The target is a bacteriohemerythrin from Desulfocurvus, a member of a family of helical di-iron proteins. Its site is a helical surface where acidic side chains lie among aromatic ones, and the binder is a nanobody.

Target sequence: MPRIEWNDSLKLGVAKLDKQHEKLVGLMNDLFDACTQGRGADVVEEAIFEAHDYIDYHFTSEQRLMEEYEYPDLGEHVDEHDDYIVQAADDFAVLREGAGDEAREVLERLTGWWVEHIGGPDRGLADFLRAQGLK

Starting nanobody: QVQLQESGGGLVQPGGSLRLSCAASGSTTSNANYGWYRQTPGNQRELVATIYSLGLLRYADSLKGRFTISRENAENTVYLQMNSLKPEDTAIYYCKYWTNKYLPDSADYWGQGTQVTVSS

Predicted structure:
């Protein structure tokens, strides 16, 4: 089940990142619900575009923070974002076509990435930012 | 400030093709969205096609298959390829550029438009 349970284990201790991550988790869950509950193509389409817009915002917001604080691993972090964007574009296209048998695998890929990214690369960023005094 | 320059409009016979270009300049960003809209006299602008910042495309249903939007990121230029043109496609075509609504520096910009005329 690719729905993500938001809880304290996902919080990184940087308010801006935590707020954005909570919103992202909600949007991923909305997309999962739209696809699995038979809500219709229009509902799936809207969920995809809302997720797309917020992903774009969040990656831009993180990149601006990494640039502002001169985060040493900025390049690797941005590369991970770029890789996700490429894969997500394909995954969204499959869902927009009425995924059929592929829907669960696509949803798991789109949503599962966030738990690993938040707990890994984003935690590294948050640790760095807290060391600079950002709360 | 972003400036948009449309080009490629003109007079064409029914069944013909045109390629519109929209070049963005000024303080552009890589996470911008672009759209083509068209307007006939007495009507509101209607969506033709959108290319979103991360690559998703949207088309007006009636135009899907005839019109194609694409983007050349290295030149900050989007294109609208219009095939199988009909007299009802006659309109002023506008380029729209807008940034992500969640960013504090969010903004929308429109070009001056380019006339497409399909003779009957």
């Amino acid at each position: 089940m690719p729905r993500i349970e938001w809880n304290d284990s996902l919080k990184l201790g940087v308010a801006k990142l935590d707020k954005q991550h909570e919103k992202l988790v909600g949007l991923m869950n909305d997309l999962f619900d739209a696809c699995t509950q038979g809500r219709g193509a229009d509902v799936v389409e809207e969920a995809i575009f809302e997720a797309h817009d917020y992903i774009d915002y969040h990656f831009t917001s993180e990149q601006r923070l990494m640039e502002e604080y001169e985060y040493p691993d900025l390049g690797e972090h941005v590369d991970e974002h770029d890789d996700y964007i490429v894969q997500a574009a394909d995954d969204f296209a499959v869902l927009r076509e009425g995924a059929g048998d592929e829907a669960r695998e696509v949803l798991e890929r789109l949503t599962g990435w966030w738990v690993e990214h938040i707990g890994g690369p984003d935690r590294g960023l948050a640790d760095f930012l807290r060391a600079q005094g950002l709360k | 400030q972003v400036q948009l320059q449309e080009s490629g409009g003109g007079l064409v016979q029914p069944g013909g093709s045109l390629r519109l270009s929209c070049a963005a300049s000024g303080s552009t960003t890589s996470n911008a969205n672009y759209g083509w809209y068209r307007q006939t006299p007495g009507n509101q602008r209607e969506l033709v096609a959108t290319i979103y910042s991360l690559g998703l495309l949207r088309y007006a249903d009636s135009l899907k298959g005839r019109f194609t939007i694409s983007r050349e990121n290295a030149e900050n230029t989007v294109y609208l390829q219009m095939n199988s043109l009909k007299p009802e496609d006659t309109a002023i075509y506008y380029c729209k550029y807008w940034t992500n609504k969640y960013l504090p520096d969010s903004a929308d910009y429109w070009g001056q438009g380019t006339q497409v005329t399909v003779s009957s």

Numbering is sequential along each chain, with no antibody scheme. All structures are modelled, and every effect reported comes from a prediction of interface quality rather than a measurement.

At the start, the binder's CDR2 lies against target F49 and H52, CDR3 covers target Y54 and Y57, and CDR1 touches target T60. Each step is compared with the reference, the best design so far.

The first step, Y102K in CDR3, leaves computed binding about level. The lysine keeps the tyrosine's packing on target Y54 and Y57 and forms a salt bridge with target D53. Binder K101 meanwhile loses its bridge to target E50, which may cancel the benefit. The starting design remains the reference.

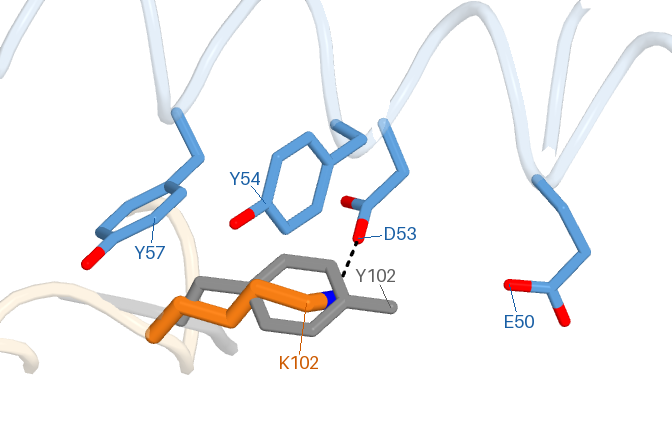
Y102K beside target E50, D53, Y54 and Y57, with the old side chain gray, the new one orange and target residues blue. These views use one predicted model apiece and draw its polar contacts as dashes; some don't hold up in repeat predictions, and the text doesn't count them.

N31R/A107V gives a predicted gain and becomes the reference. In CDR1, arginine preserves the asparagine's hydrogen bond to target T60 and adds a salt bridge with target D56. CDR3 position 107 has no steady target contact before or after. The added charge is a plausible cause, but the substitutions are not tested separately.

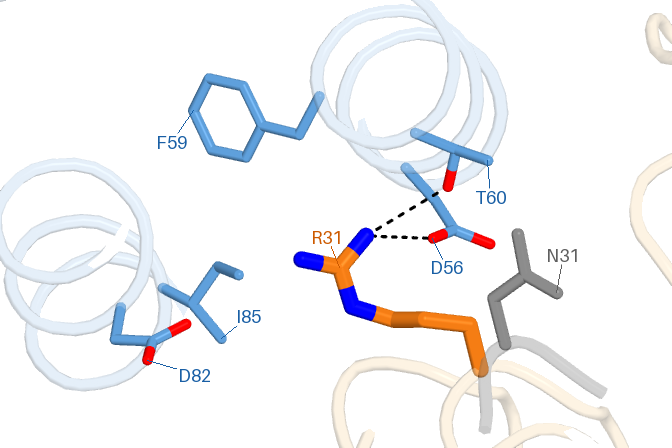
N31R with target D56, F59, T60, D82 and I85.

With T28V/L57I the modelled interface is essentially unchanged, and neither substitution is kept. Binder position 28 in CDR1 stays clear of the target. Position 57 in CDR2 bonds to target R96 through its backbone, which isoleucine does as readily as leucine.

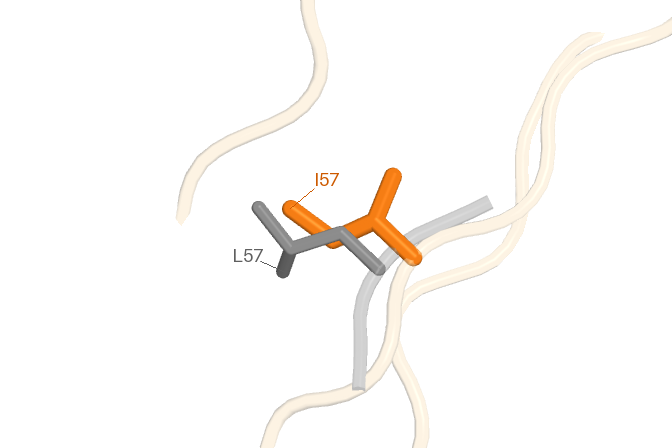
L57I, with no target residue near enough to draw.

R31L/Y102W is disfavored by the calculation. Leucine merely rests on target T60, giving up the arginine's polar contacts. Tryptophan retains the aromatic packing, reaches target K23 and bonds to target D53, but drops the hydrogen bond that the reference's tyrosine makes to target E50. Either substitution could account for the loss.

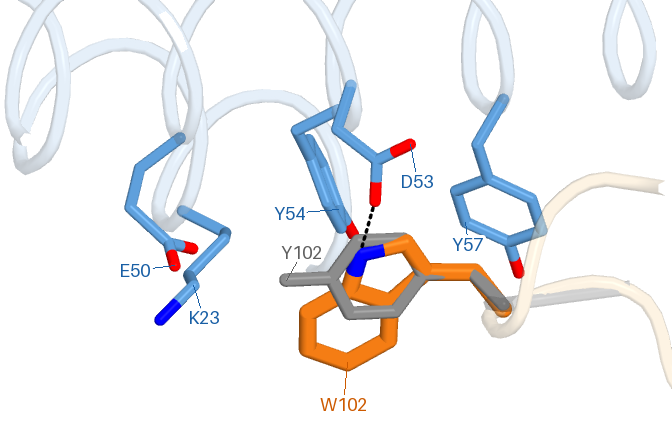
Y102W with target K23, E50, D53, Y54 and Y57.

The calculation is indifferent to S53N/L57V in CDR2, so the reference stands. Asparagine hydrogen-bonds to target D56 as serine does and also packs against it, while valine keeps the backbone bond to target R96. Elsewhere, gains and losses may balance: binder N100 adds a bond to target D53, and binder K101 parts from target E50.

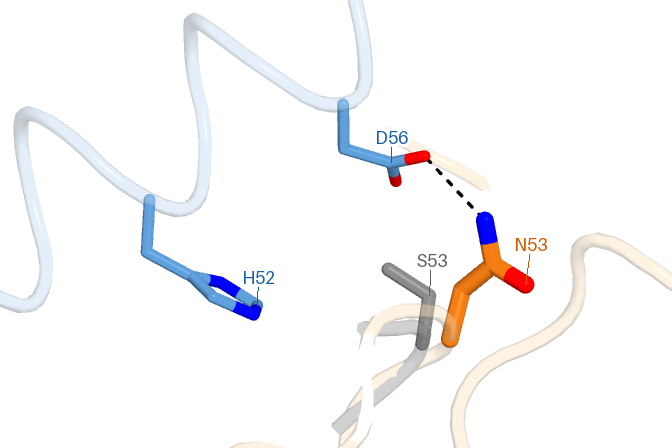
S53N with target H52 and D56.

Computed binding goes up with Y52R in CDR2, which is carried forward. Arginine lies against target F49 and H52 as the tyrosine did, and adds a salt bridge with target D53. A long, positive side chain seems well suited to aromatic rings bordered by a carboxylate. Nearby, binder L56 shifts from target F92 toward I48 and R96.

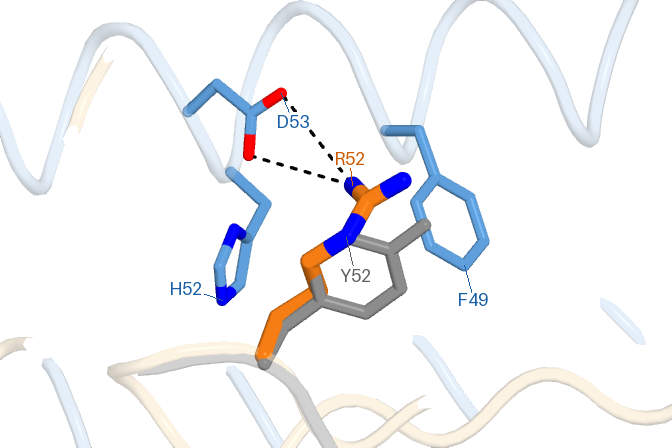
Y52R with target F49, H52 and D53.

S53R/Y102E brings a predicted loss. The new arginine forms a salt bridge with target D56, but binder R31 loses its own, so little may be added. Glutamate at 102 still touches target Y54 and Y57, yet forfeits the bond to target E50 and brings negative charge to an acidic patch, a likely contributor.

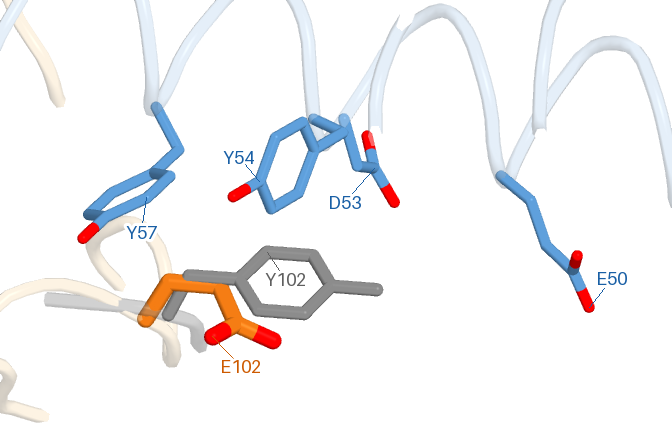
Y102E with target E50, D53, Y54 and Y57.

The modelled interface deteriorates sharply with L56V/R58T in CDR2. The smaller valine keeps target H52 and meets F92, but no longer reaches I48, F49 or R96. Threonine only grazes target F49, where arginine packed. In CDR3, binder D105 also loses its salt bridge with target R64, suggesting that thinner packing around F49 unsettles the wider interface.

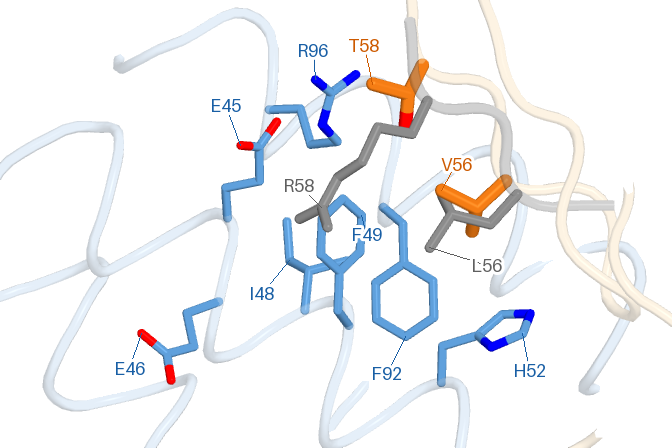
L56V/R58T with target E45, E46, I48, F49, H52, F92 and R96.

S53Q/L56I is strongly disfavored by the calculation. Glutamine maintains the hydrogen bond to target D56. Isoleucine holds target F49 and H52 but trades I48 and R96 for F92, and the bridge from binder D105 to target R64 again disappears. Like valine, isoleucine branches close to the backbone, which may fit poorly here, though neither is tested alone.

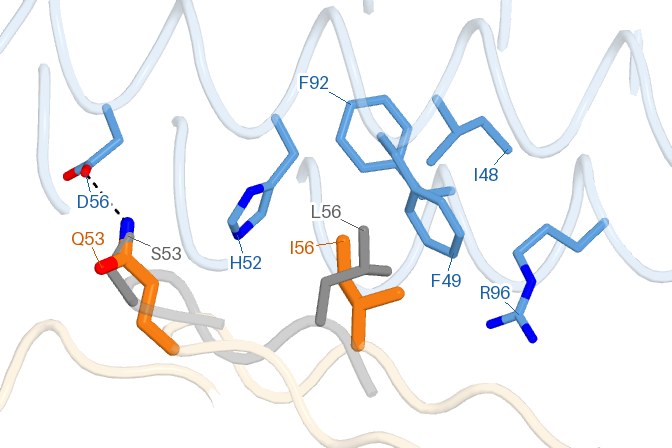
S53Q/L56I with target I48, F49, H52, D56, F92 and R96.

For N100Q in CDR3, computed binding goes down steeply. Asparagine hydrogen-bonds to target D56 and the backbone of target D53, whereas glutamine only packs on target D56 and Y57. Its extra methylene probably carries the amide out of bonding position. Further along the loop, binder L103 leaves target T60 and binder D105 leaves target R64.

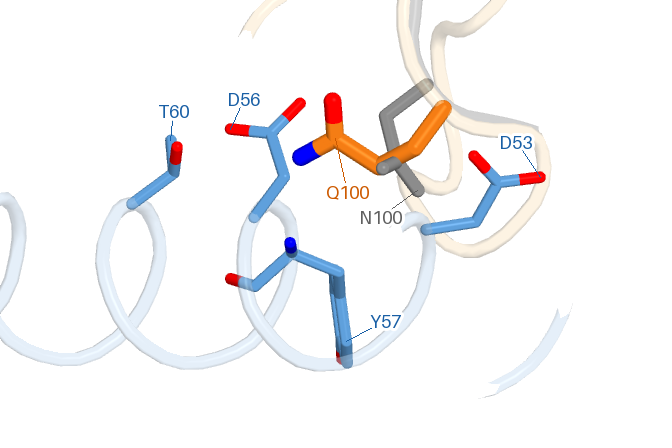
N100Q with target D53, D56, Y57 and T60.

S53A makes no clear predicted difference and is not retained. Alanine cannot form the serine's hydrogen bond to target D56 and hardly meets the target at all. That bond appears dispensable, perhaps because binder R31 and N100 also engage the same aspartate.

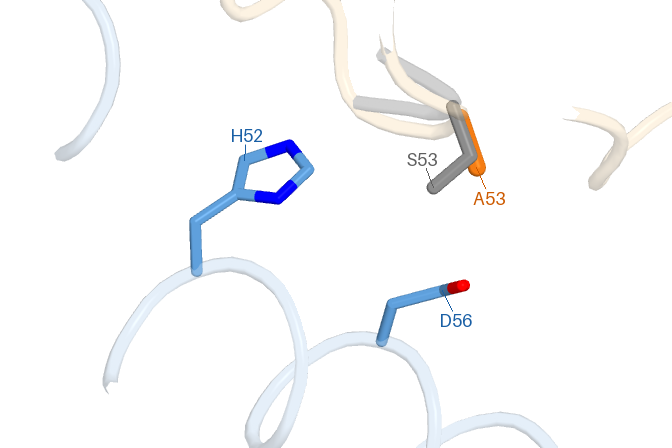
S53A with target H52 and D56.

Under R31M/R58Y the modelled interface deteriorates. Methionine replaces the salt bridge to target D56 with simple packing on target D56 and T60. Tyrosine at 58 settles against target E45 and R96 instead of F49. Each substitution removes a positive charge facing an acidic surface, and their shares of the loss cannot be separated.

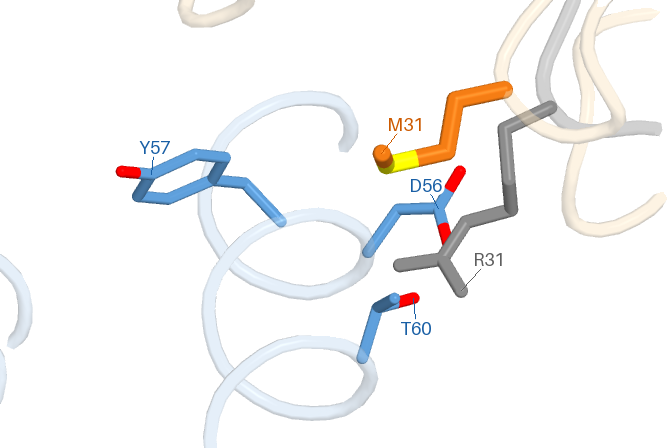
R31M with target D56, Y57 and T60, the old binder overlaid on the new pose.

R58L alone produces a large predicted loss. Leucine still packs on target F49 and also touches target R96, so the contacts do not explain the drop. One inference is that arginine's charge matters beside target E45 and E46, consistent with the losses in the pairs carrying threonine or tyrosine here.

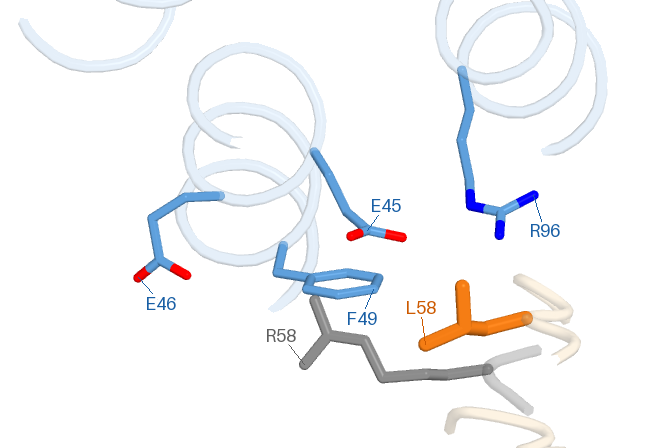
R58L with target E45, E46, F49 and R96.

S53H/P104E is favored by the calculation and becomes the reference. Histidine keeps the hydrogen bond to target D56 and adds packing, while CDR3 position 104 has no steady contact in either form. However, binder R31 loses its bridge to target D56, binder L54 leaves target H52, and framework D61 nears the like-charged target D42. The contacts leave the gain unexplained, and neither substitution can take sole credit.

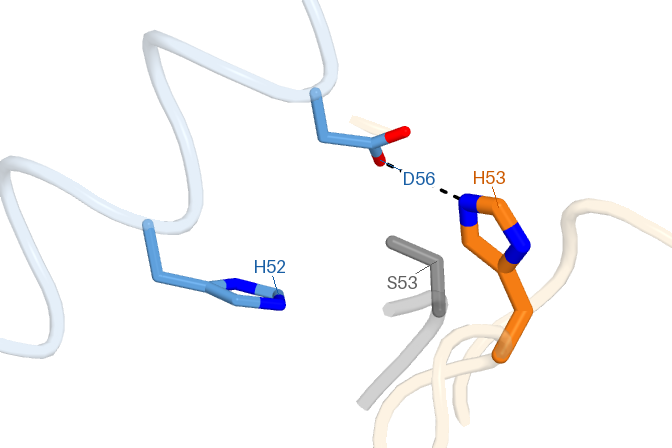
S53H with target H52 and D56.

Computed binding goes down with Y102M, which is not kept. Methionine packs on target D53, Y54 and Y57 but cannot replace the tyrosine's hydrogen bond to target E50. Packing alone seems insufficient here. Lysine, which offered a salt bridge instead, held level in the starting design.

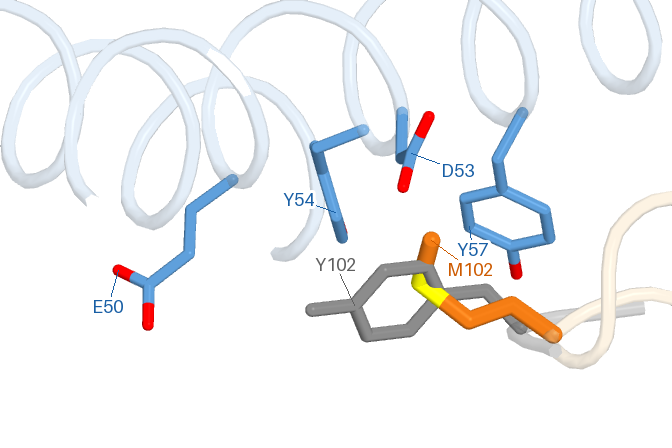
Y102M with target E50, D53, Y54 and Y57.

The best design overall carries N31R/Y52R/S53H/P104E/A107V. It shows a large predicted gain over the start, and its interface is modelled with confidence.

Final nanobody: QVQLQESGGGLVQPGGSLRLSCAASGSTTSRANYGWYRQTPGNQRELVATIRHLGLLRYADSLKGRFTISRENAENTVYLQMNSLKPEDTAIYYCKYWTNKYLEDSVDYWGQGTQVTVSS

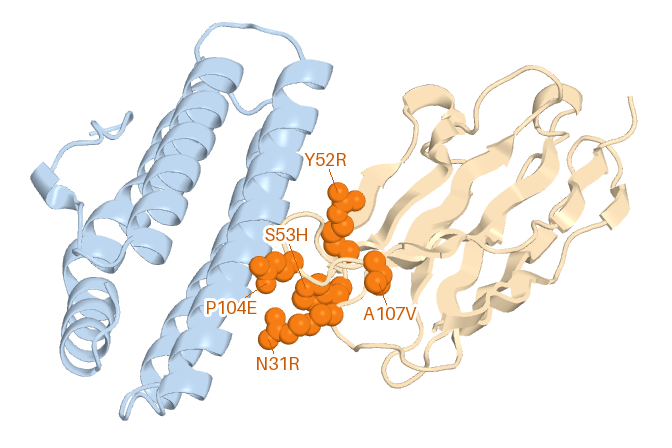
The final complex, with the target pale blue, the binder pale orange and side chains that differ from the start as orange spheres.

For this target, the predictions favor long, positive side chains that pack on its rings and reach its carboxylates. Binder R52 and R58 both lie on target F49, with R52 bridging to target D53 and R58, in the final model, to target E45 and E46. Arginine also appears preferable at binder position 31, where it ends up bonded to target T60 and Q63. Leucine at 56 covers target F49 and H52.

In CDR3, the predictions favor asparagine at 100 for its precise hydrogen bonds, and tyrosine at 102 for combining packing with a polar contact. Binder K101 and D105 flank these with salt bridges to target E50 and R64. Binder position 57 tolerates other aliphatic residues, and 53 accepts several, with histidine in the best design. The changes to avoid, on these calculations, are lengthening 100, removing the charge at 58 and placing methionine at 102. Evidence from paired substitutions also argues against valine or isoleucine at 56, hydrophobic residues at 31, and tryptophan or glutamate at 102.